# A minibinder for a bacterial SDR family oxidoreductase

The target was a bacterial NAD(P)-dependent oxidoreductase of the SDR family.

Target sequence: MTNQTPPRTWFITGTSSGFGRILTEKLLARGDRVAATLRREGALDDLKAPHGDRLRIATLDLTDTVAIRRVVDQAFADLGRIDVVVSNAGYGLFGAAEEVTDDQIRHQIDTNLIGSIQLIRAVLPHLRAQGGGHVLQFSSAGGQLY

Starting binder: MDEIGIFFFNFPIKEDGKVVYIALIVETPNNEENVKQAKKLAKAFGKELGAEPLPPDFSPDPIDLDLLEKLKEKQDKR

Modelled complex:
């Protein structure tokens, strides 16, 4: 079978540990390029030497809307094309279970996902200009606890 | 059943004949109450983006679902 997934370029937030780091490792291992963001400097430095220019690292705090736009604009300028944007900064729906009203869902978006929505808003013009693309927005109720 | 489920909600953003697909991926215990909450989240998320979720049989493919499940299994063991 011819590989239907030629090397892709990814922009991934939340890469210092957990799912985001594992995803970054797997993508680099198969030959993709990754622009990774994280809050803690140094967390991906061990991946830089093996993968060289295929891994780009930037520090980003998703509460800083100006930084979101700057980091996104720079990533598209440096890489030319980004095929997939992964927003994986550890947001989740915690309820003690379960009895979440429509207003409470709205509040959780406003409180817990606002940085991710600003990220999506920042990447959409670039994805549109390049002819399309995909955004994967993760939300995990339990993944951040451990 | 209280196993962790992974649920995909896909939202097209259409402009000028071009489409960007946004997938909201919700990881939550797989029971009726949490599935209802995931659907409410997806509807509210789509409202913030000005889009409605696509039907469940839509399948855009930037990433292998099997890969996502395997990555989640490794995360849970770490």
């Amino acid at each position: 079978m011819t590989n239907q997934t030629p090397p892709r370029t990814w922009f991934i937030t939340g890469t210092s540990s957990g799912f985001g780091r594992i995803l970054t490792e797997k993508l680099l291992a198969r030959g993709d390029r990754v622009a990774a963001t994280l809050r803690r400097e140094g967390a991906l430095d061990d991946l830089k030497a093996p993968h060289g220019d295929r891994l780009r690292i930037a520090t980003l705090d998703l509460t800083d809307t100006v930084a979101i736009r700057r980091v996104v604009d720079q990533a598209f300028a440096d890489l030319g094309r980004i095929d997939v944007v992964v927003s994986n900064a550890g947001y989740g729906l915690f309820g003690a279970a379960e009895e979440v009203t429509d207003d409470q869902i709205r509040h959780q978006i406003d409180t817990n996902l606002i940085g991710s929505i600003q990220l999506i808003r920042a990447v959409l013009p670039h994805l549109r200009a390049q002819g399309g693309g995909h955004v994967l927005q993760f939300s995990s109720a339990g993944g951040q606890l451990y | 059943m209280d196993e962790i489920g992974i649920f995909f909600f896909n939202f097209p953003i259409k402009e000028d004949g071009k489409v960007v697909y946004i997938a909201l991926i919700v990881e939550t215990p797989n029971n009726e109450e949490n599935v209802k909450q995931a659907k409410k989240l997806a509807k509210a998320f789509g409202k913030e983006l000005g889009a409605e979720p696509l039907p469940p049989d839509f399948s855009p493919d930037p990433i292998d679902l099997d890969l996502l499940e395997k990555l989640k299994e490794k995360q849970d063991k770490r």

The structures and binding effects described here are all computed predictions, not measurements.

## The binder's pairing strand and second helix

The first variant was E15D+A23M+E27L. Binder E15 formed a salt bridge with target R128, while A23 and E27 paired through their backbones with the target's V135–A141 stretch. The combination was predicted to be unfavorable for binding, and the starting design remained the parent, the best so far. The variant could not be placed reliably on the target, leaving the cause unknown.

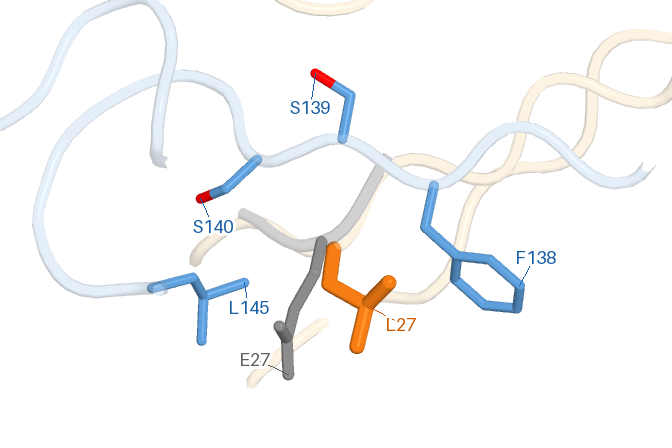
E27L near target F138, S139, S140 and L145, with the old side chain gray, the new one orange and target residues blue. In every panel, a dashed line is a polar contact in that particular model; the text follows the consensus of the predictions, so the two can differ.

K72M+D76N changed two second-helix residues that had no consistent contact with the target. The pair seemed to enhance predicted affinity and became the parent. The binder shifted, and M72 met target F138 while N76 stayed free. Methionine suits an aromatic neighbor better than charged lysine does, although neither change was tested separately.

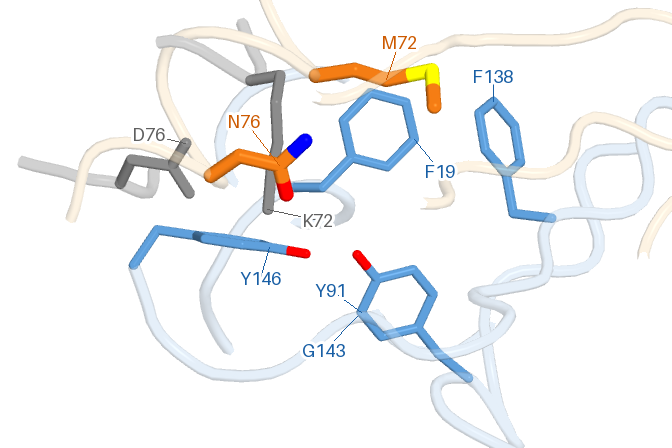
K72M+D76N with target F19, Y91, F138, G143 and Y146.

V26S replaced a strand valine that only grazed target S139 and A141. Taken alone, it was predicted to bind less tightly than the parent. Serine grazed the same residues, so the contacts did not explain the loss.

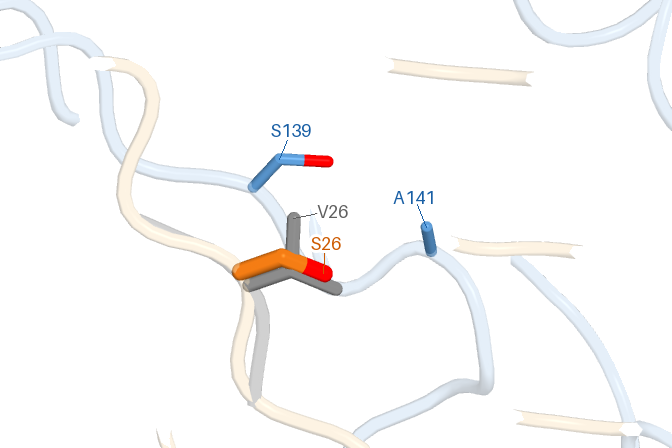
V26S beside target S139 and A141.

## The binder's first helix

L41Q replaced a leucine resting against target I109. It appeared highly beneficial to modelled binding and was carried forward. Q41 lay against target L113 and hydrogen-bonded to S139. The binder shifted again, bringing its L49, I63 and L65 onto target I117, F138 and W10, respectively. Glutamine offers both a hydrocarbon stem and a polar tip, which may have favored this new seating.

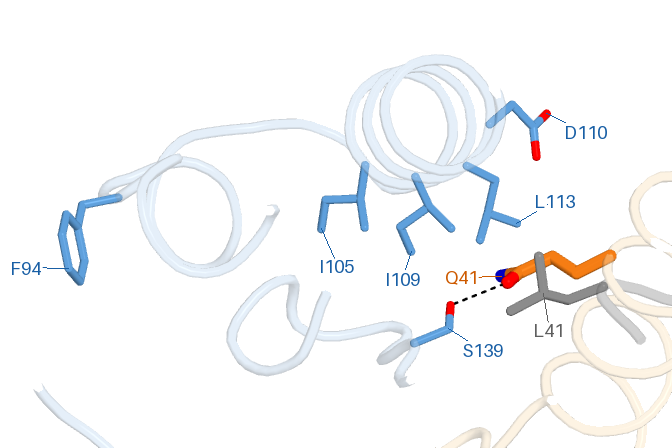
L41Q among target I105, I109, D110, L113 and S139.

In E27R+E48I, the first glutamate made backbone bonds to target S139 and A141, and the second touched I117 and formed a salt bridge and hydrogen bond with R121. The predicted effect was weaker binding, so the parent stood. R27 kept the backbone bonds, but I48 retained only I117. Losing the polar link to target R121 plausibly contributed.

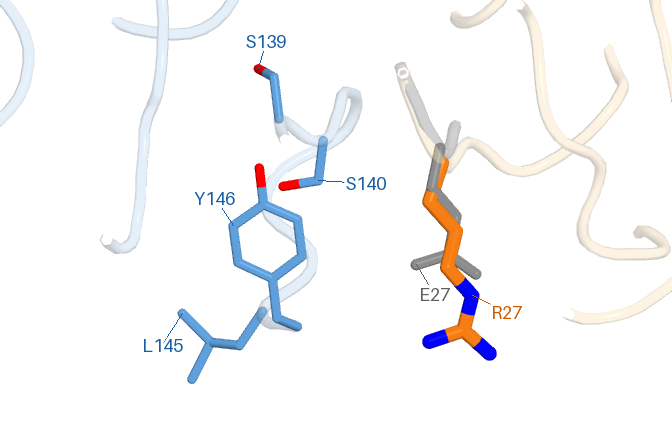
E27R near target S139, S140, L145 and Y146.

## Both binder helices and the strand

E33Y+L68E removed a salt bridge to target R106 and a leucine nestled among target L23, L136 and F138. The predicted interaction was greatly weakened. Y33 hydrogen-bonded to R106, but E68 found no lasting partner and the binder moved. A carboxylate is costly to bury among hydrophobic groups, making L68E the likelier cause.

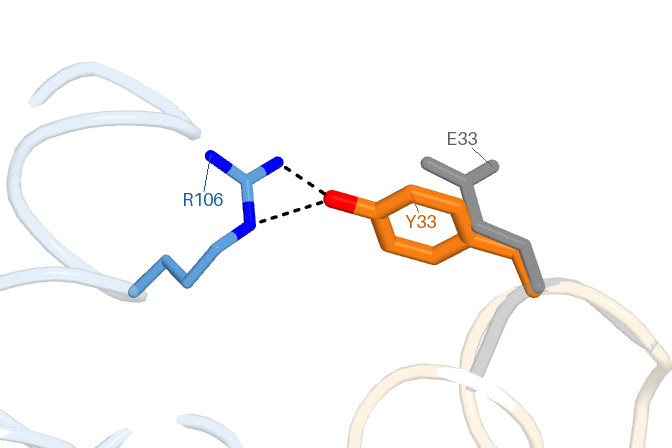
E33Y beside target R106.

A23M+E69R changed an alanine whose backbone paired with target V135 and Q137, and a glutamate bridging target R8 and R30. The pair was predicted to be highly unfavorable for binding. M23 kept the pairing and reached target L136, but R69 lost both bridges, and binder I63 and L65 gave up hydrophobic contacts. Repulsion between arginines was a plausible cause, as was crowding by methionine, present in the first variant too.

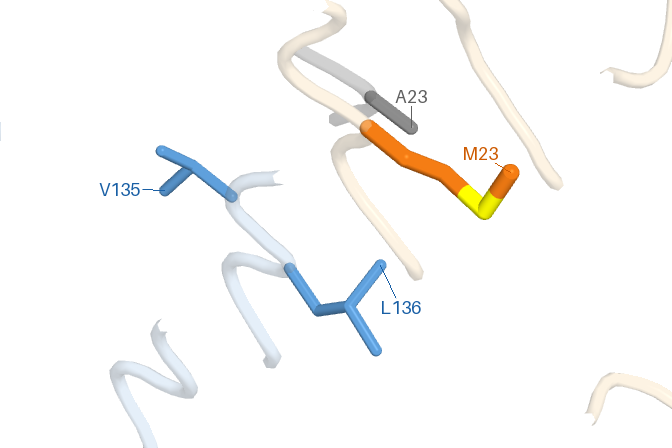
A23M beside target V135 and L136.

L24A+F45A+L65V shortened three side chains. Binder L24 touched target Q137, F45 covered I117, I120 and Q137, and L65 sat among W10, L23, L27 and R30. The changes seemed to diminish predicted affinity sharply. Both alanines merely brushed the target, and V65 reached only target K26 and L27. Less hydrophobic surface was probably buried, though the cost could not be divided among the changes.

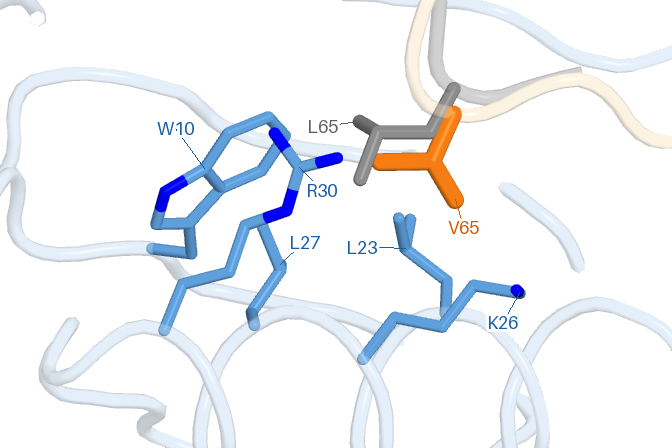
L65V with target W10, L23, K26, L27 and R30.

I25F+L68I altered two residues that both touched target L136 and F138, with L68 also reaching target L23. This variant was predicted to bind less tightly than the parent. F25 kept the isoleucine's contacts and backbone bonds, while I68 traded target L23 for W10. Since both stayed hydrophobic, the patch was perhaps sensitive to side-chain shape.

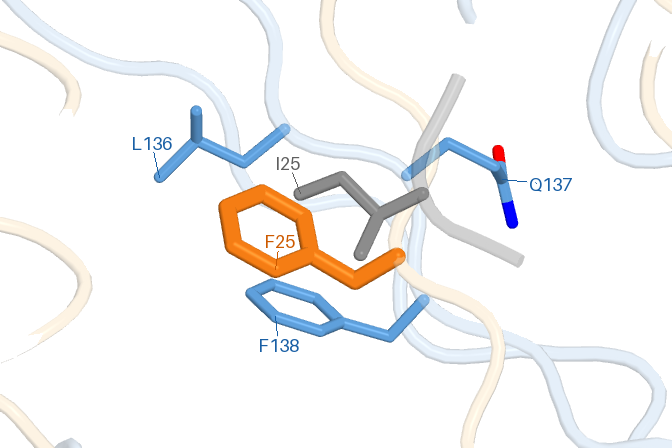
I25F against target L136, Q137 and F138.

E33S+F45T+L65N put small polar residues in place of the bridge to target R106, the ring over I117 and I120, and the leucine beside W10. It appeared severely detrimental to modelled binding. S33 and N65 lost contact, T45 only skimmed target L113, and the binder shifted. This again suggested a need for hydrophobic bulk at binder positions 45 and 65.

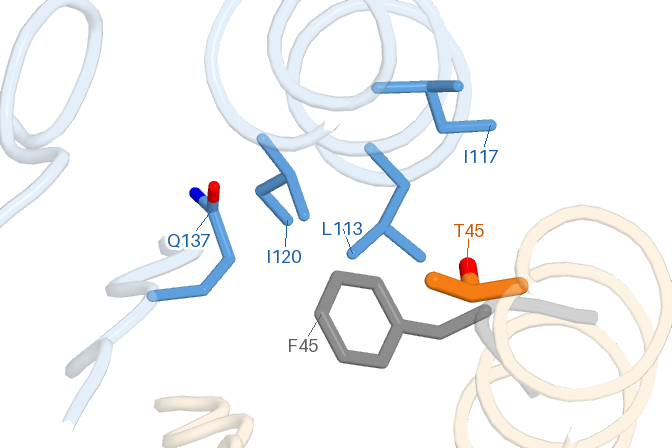
F45T with target L113, I117, I120 and Q137.

## The binder's strand, loop and helix ends

V20I+N76R changed a valine against target L124, L127 and G132, and an asparagine hydrogen-bonded to target H134. The predicted effect was that binding got neither stronger nor weaker, and the parent was kept. I20 held both leucines and exchanged G132 for R128. R76 lay against H134, close to the similarly charged target R8. Both sites apparently had room for larger residues.

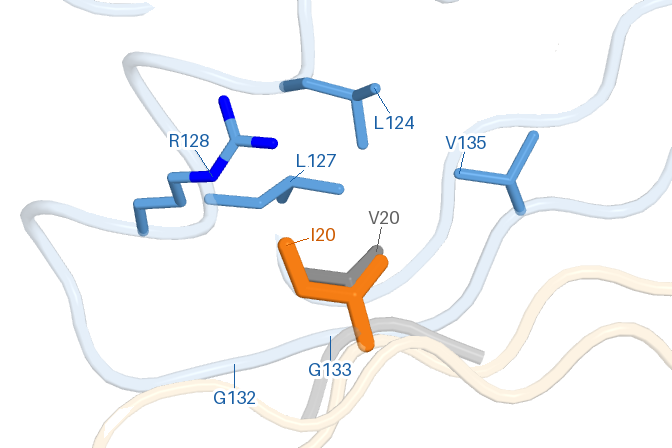
V20I with target L124, L127, R128 and G132.

In L24F+L49F+N76A, the old residues touched target Q137, I117 and H134, respectively. The modelled interaction was preserved, and the changes were not adopted. F24 added target S139 and F49 added I120, while A76 lost contact. Binder E27 lost its backbone bonds and Q41 its bond to S139. New packing may have offset these losses, or the bonds mattered little individually.

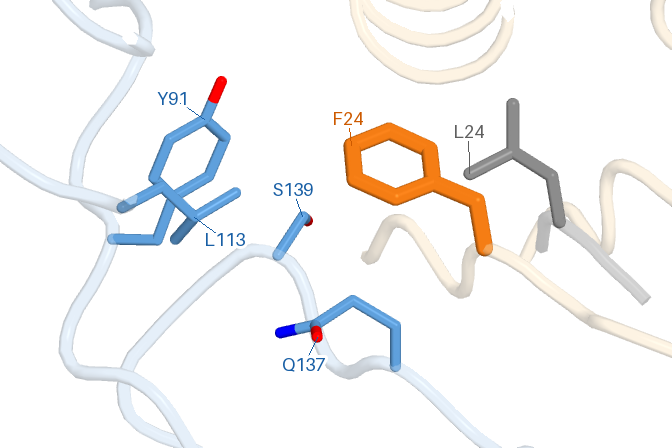
L24F with target Y91, L113, Q137 and S139.

K18Q+I63H+L65V changed a lysine against target G131, a loop isoleucine against F19 and F138, and the leucine beside W10. The set was predicted to be very unfavorable for binding. Q18 kept its contact, but H63 moved to target T5 and V65 came away. The loss of both hydrophobic anchors offered the simplest explanation.

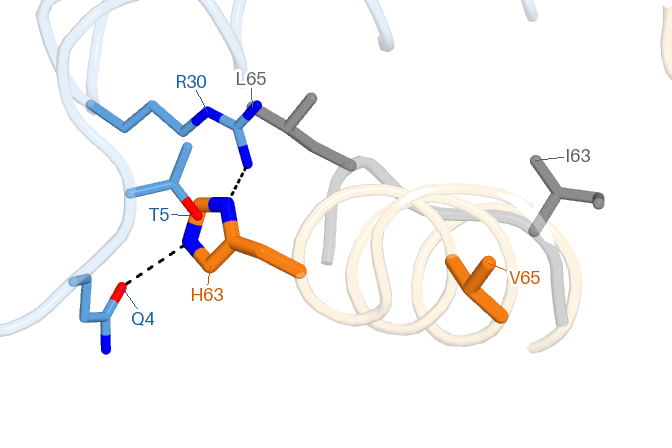
I63H+L65V near target Q4, T5 and R30, with the old binder overlaid on the new pose.

I22N+I63L replaced a strand isoleucine against target L124 and V135, together with the loop isoleucine on F19 and F138. This seemed to diminish computed affinity greatly. N22 made only glancing contacts. L63 kept target F19 and reached target I22 and K26, but left F138. An amide suits a hydrophobic patch poorly, and the loop may also have needed isoleucine's particular shape.

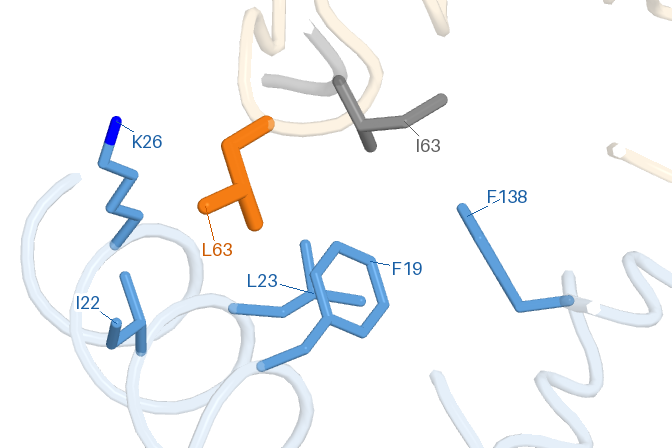
I63L among target F19, I22, L23, K26 and F138.

## The rim of the interface

E15R+E33K+L71H reversed the charges that bridged target R128 and R106, and replaced a leucine grazing target L136. This variant was predicted to bind more tightly than the parent and took its place. R15 sat near R128 despite their matching charges, K33 had no regular partner, and H71 still grazed L136. Binder L68 gained target F19, but the contacts did not clearly explain the improvement. The two bridges were evidently dispensable, perhaps because water and salt weaken exposed ion pairs.

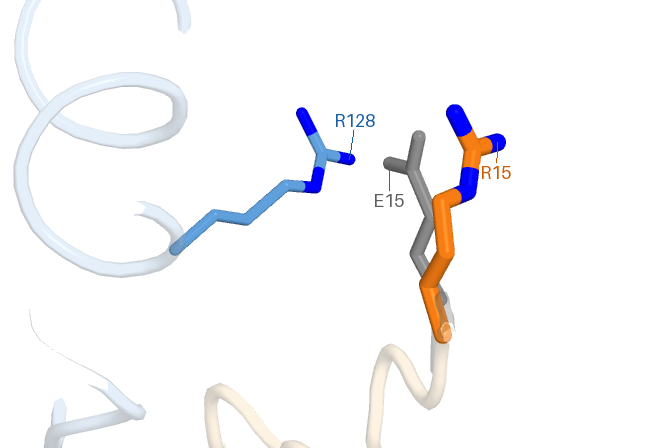
E15R beside target R128.

V20I was then tried alone, where valine touched target L124 and L127. It appeared inconsequential for predicted binding and was not retained. I20 additionally reached target R128 and G132, suggesting that valine already covered the useful hydrophobic surface.

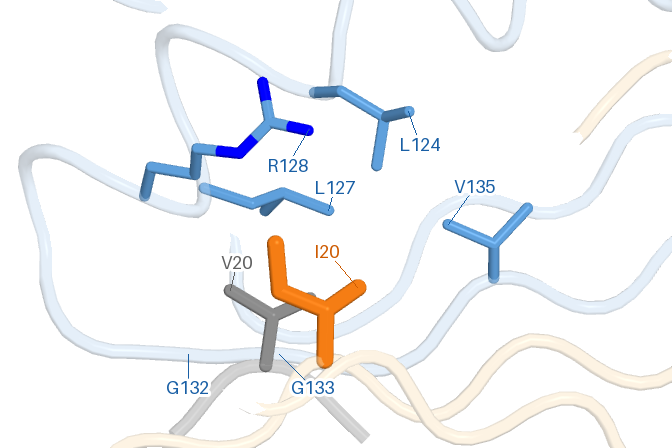
V20I with target L124, L127, R128 and G132.

R15E+T28I+M72P changed the arginine near target R128, a threonine without lasting contact, and a methionine now seated among target W10, V84, H134 and L136. The predicted effect was much weaker binding. E15 regained its salt bridge and I28 brushed target A141 and Y146, but P72 left the methionine's site, and binder I63 and L65 lost contacts as the pose moved. Proline lacks methionine's reach and disrupts helices, making it the leading suspect.

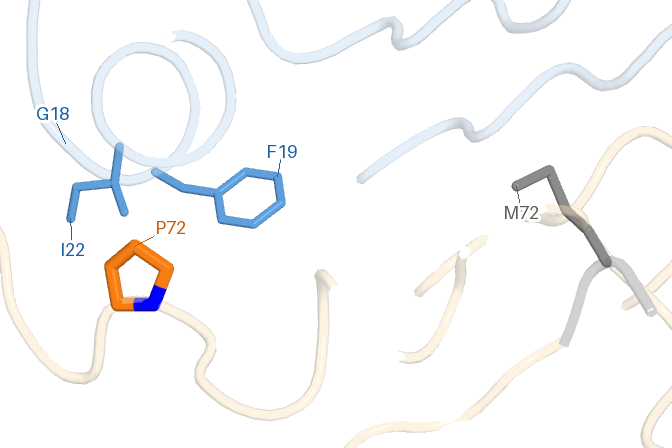
M72P near target G18, F19 and I22, with the old binder overlaid on the new pose.

Y21Q+V26H changed a tyrosine that lay on target H134 and paired with the G133 and V135 backbones, and the valine grazing S139. The predicted interaction was preserved, and the parent stayed. Q21 kept the tyrosine's contacts, as expected for bonds made by the backbone. H26 hydrogen-bonded to target S139 and touched S140 and A141, a gain possibly offset by binder L65 losing target L23 and L68 losing F19.

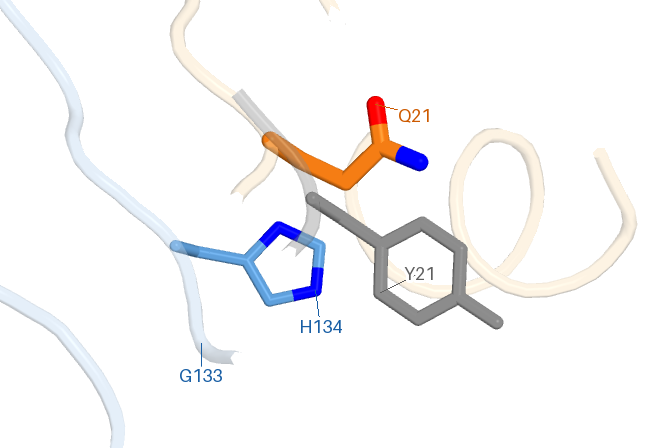
Y21Q beside target G133 and H134.

## The whole interface

The best design carried E15R+E33K+L41Q+L71H+K72M+D76N. It was predicted to bind far better than the starting design, with a confidently modelled interface.

Final binder: MDEIGIFFFNFPIKRDGKVVYIALIVETPNNEKNVKQAKKQAKAFGKELGAEPLPPDFSPDPIDLDLLEKHMEKQNKR

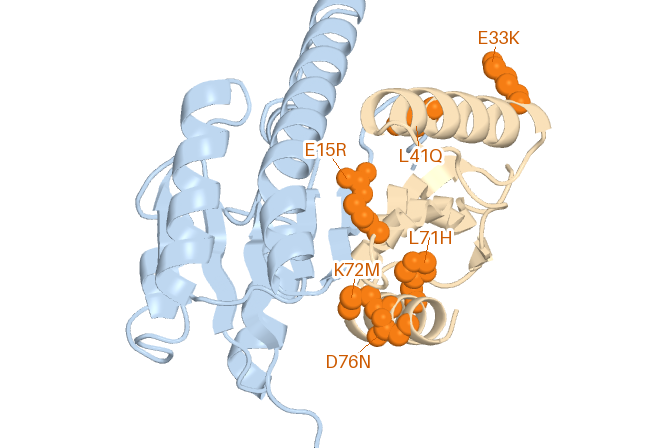
The final complex, with the target pale blue, the binder pale orange and side chains differing from the start as orange spheres.

The predictions favored a binder strand pairing through positions 21, 23 and 25 with target G133–S139, with hydrophobic side chains on both sides. On one side, binder V20 and I22 covered target L124, L127 and V135, while F45 and L49 met the I117–I120 patch. Glutamine at binder position 41, near target S139, gave the only large predicted gain from a single change. On the other side, binder I25, I63, L65, L68 and M72 covered the surface around target W10, F19, L23, L136 and F138.

Acidic residues were favored at binder position 48, facing target R121, and at 69, facing R8 and R30, whereas the bridges from 15 and 33 were expendable. Binder positions 20, 21, 49 and 76 tolerated the substitutions tried.

The predictions argued against shrinking binder F45 or L65, making I22 or L68 polar, replacing I63, enlarging A23 or putting proline at 72, although all of these were tested only alongside other changes. Serine at 26 was disfavored on its own.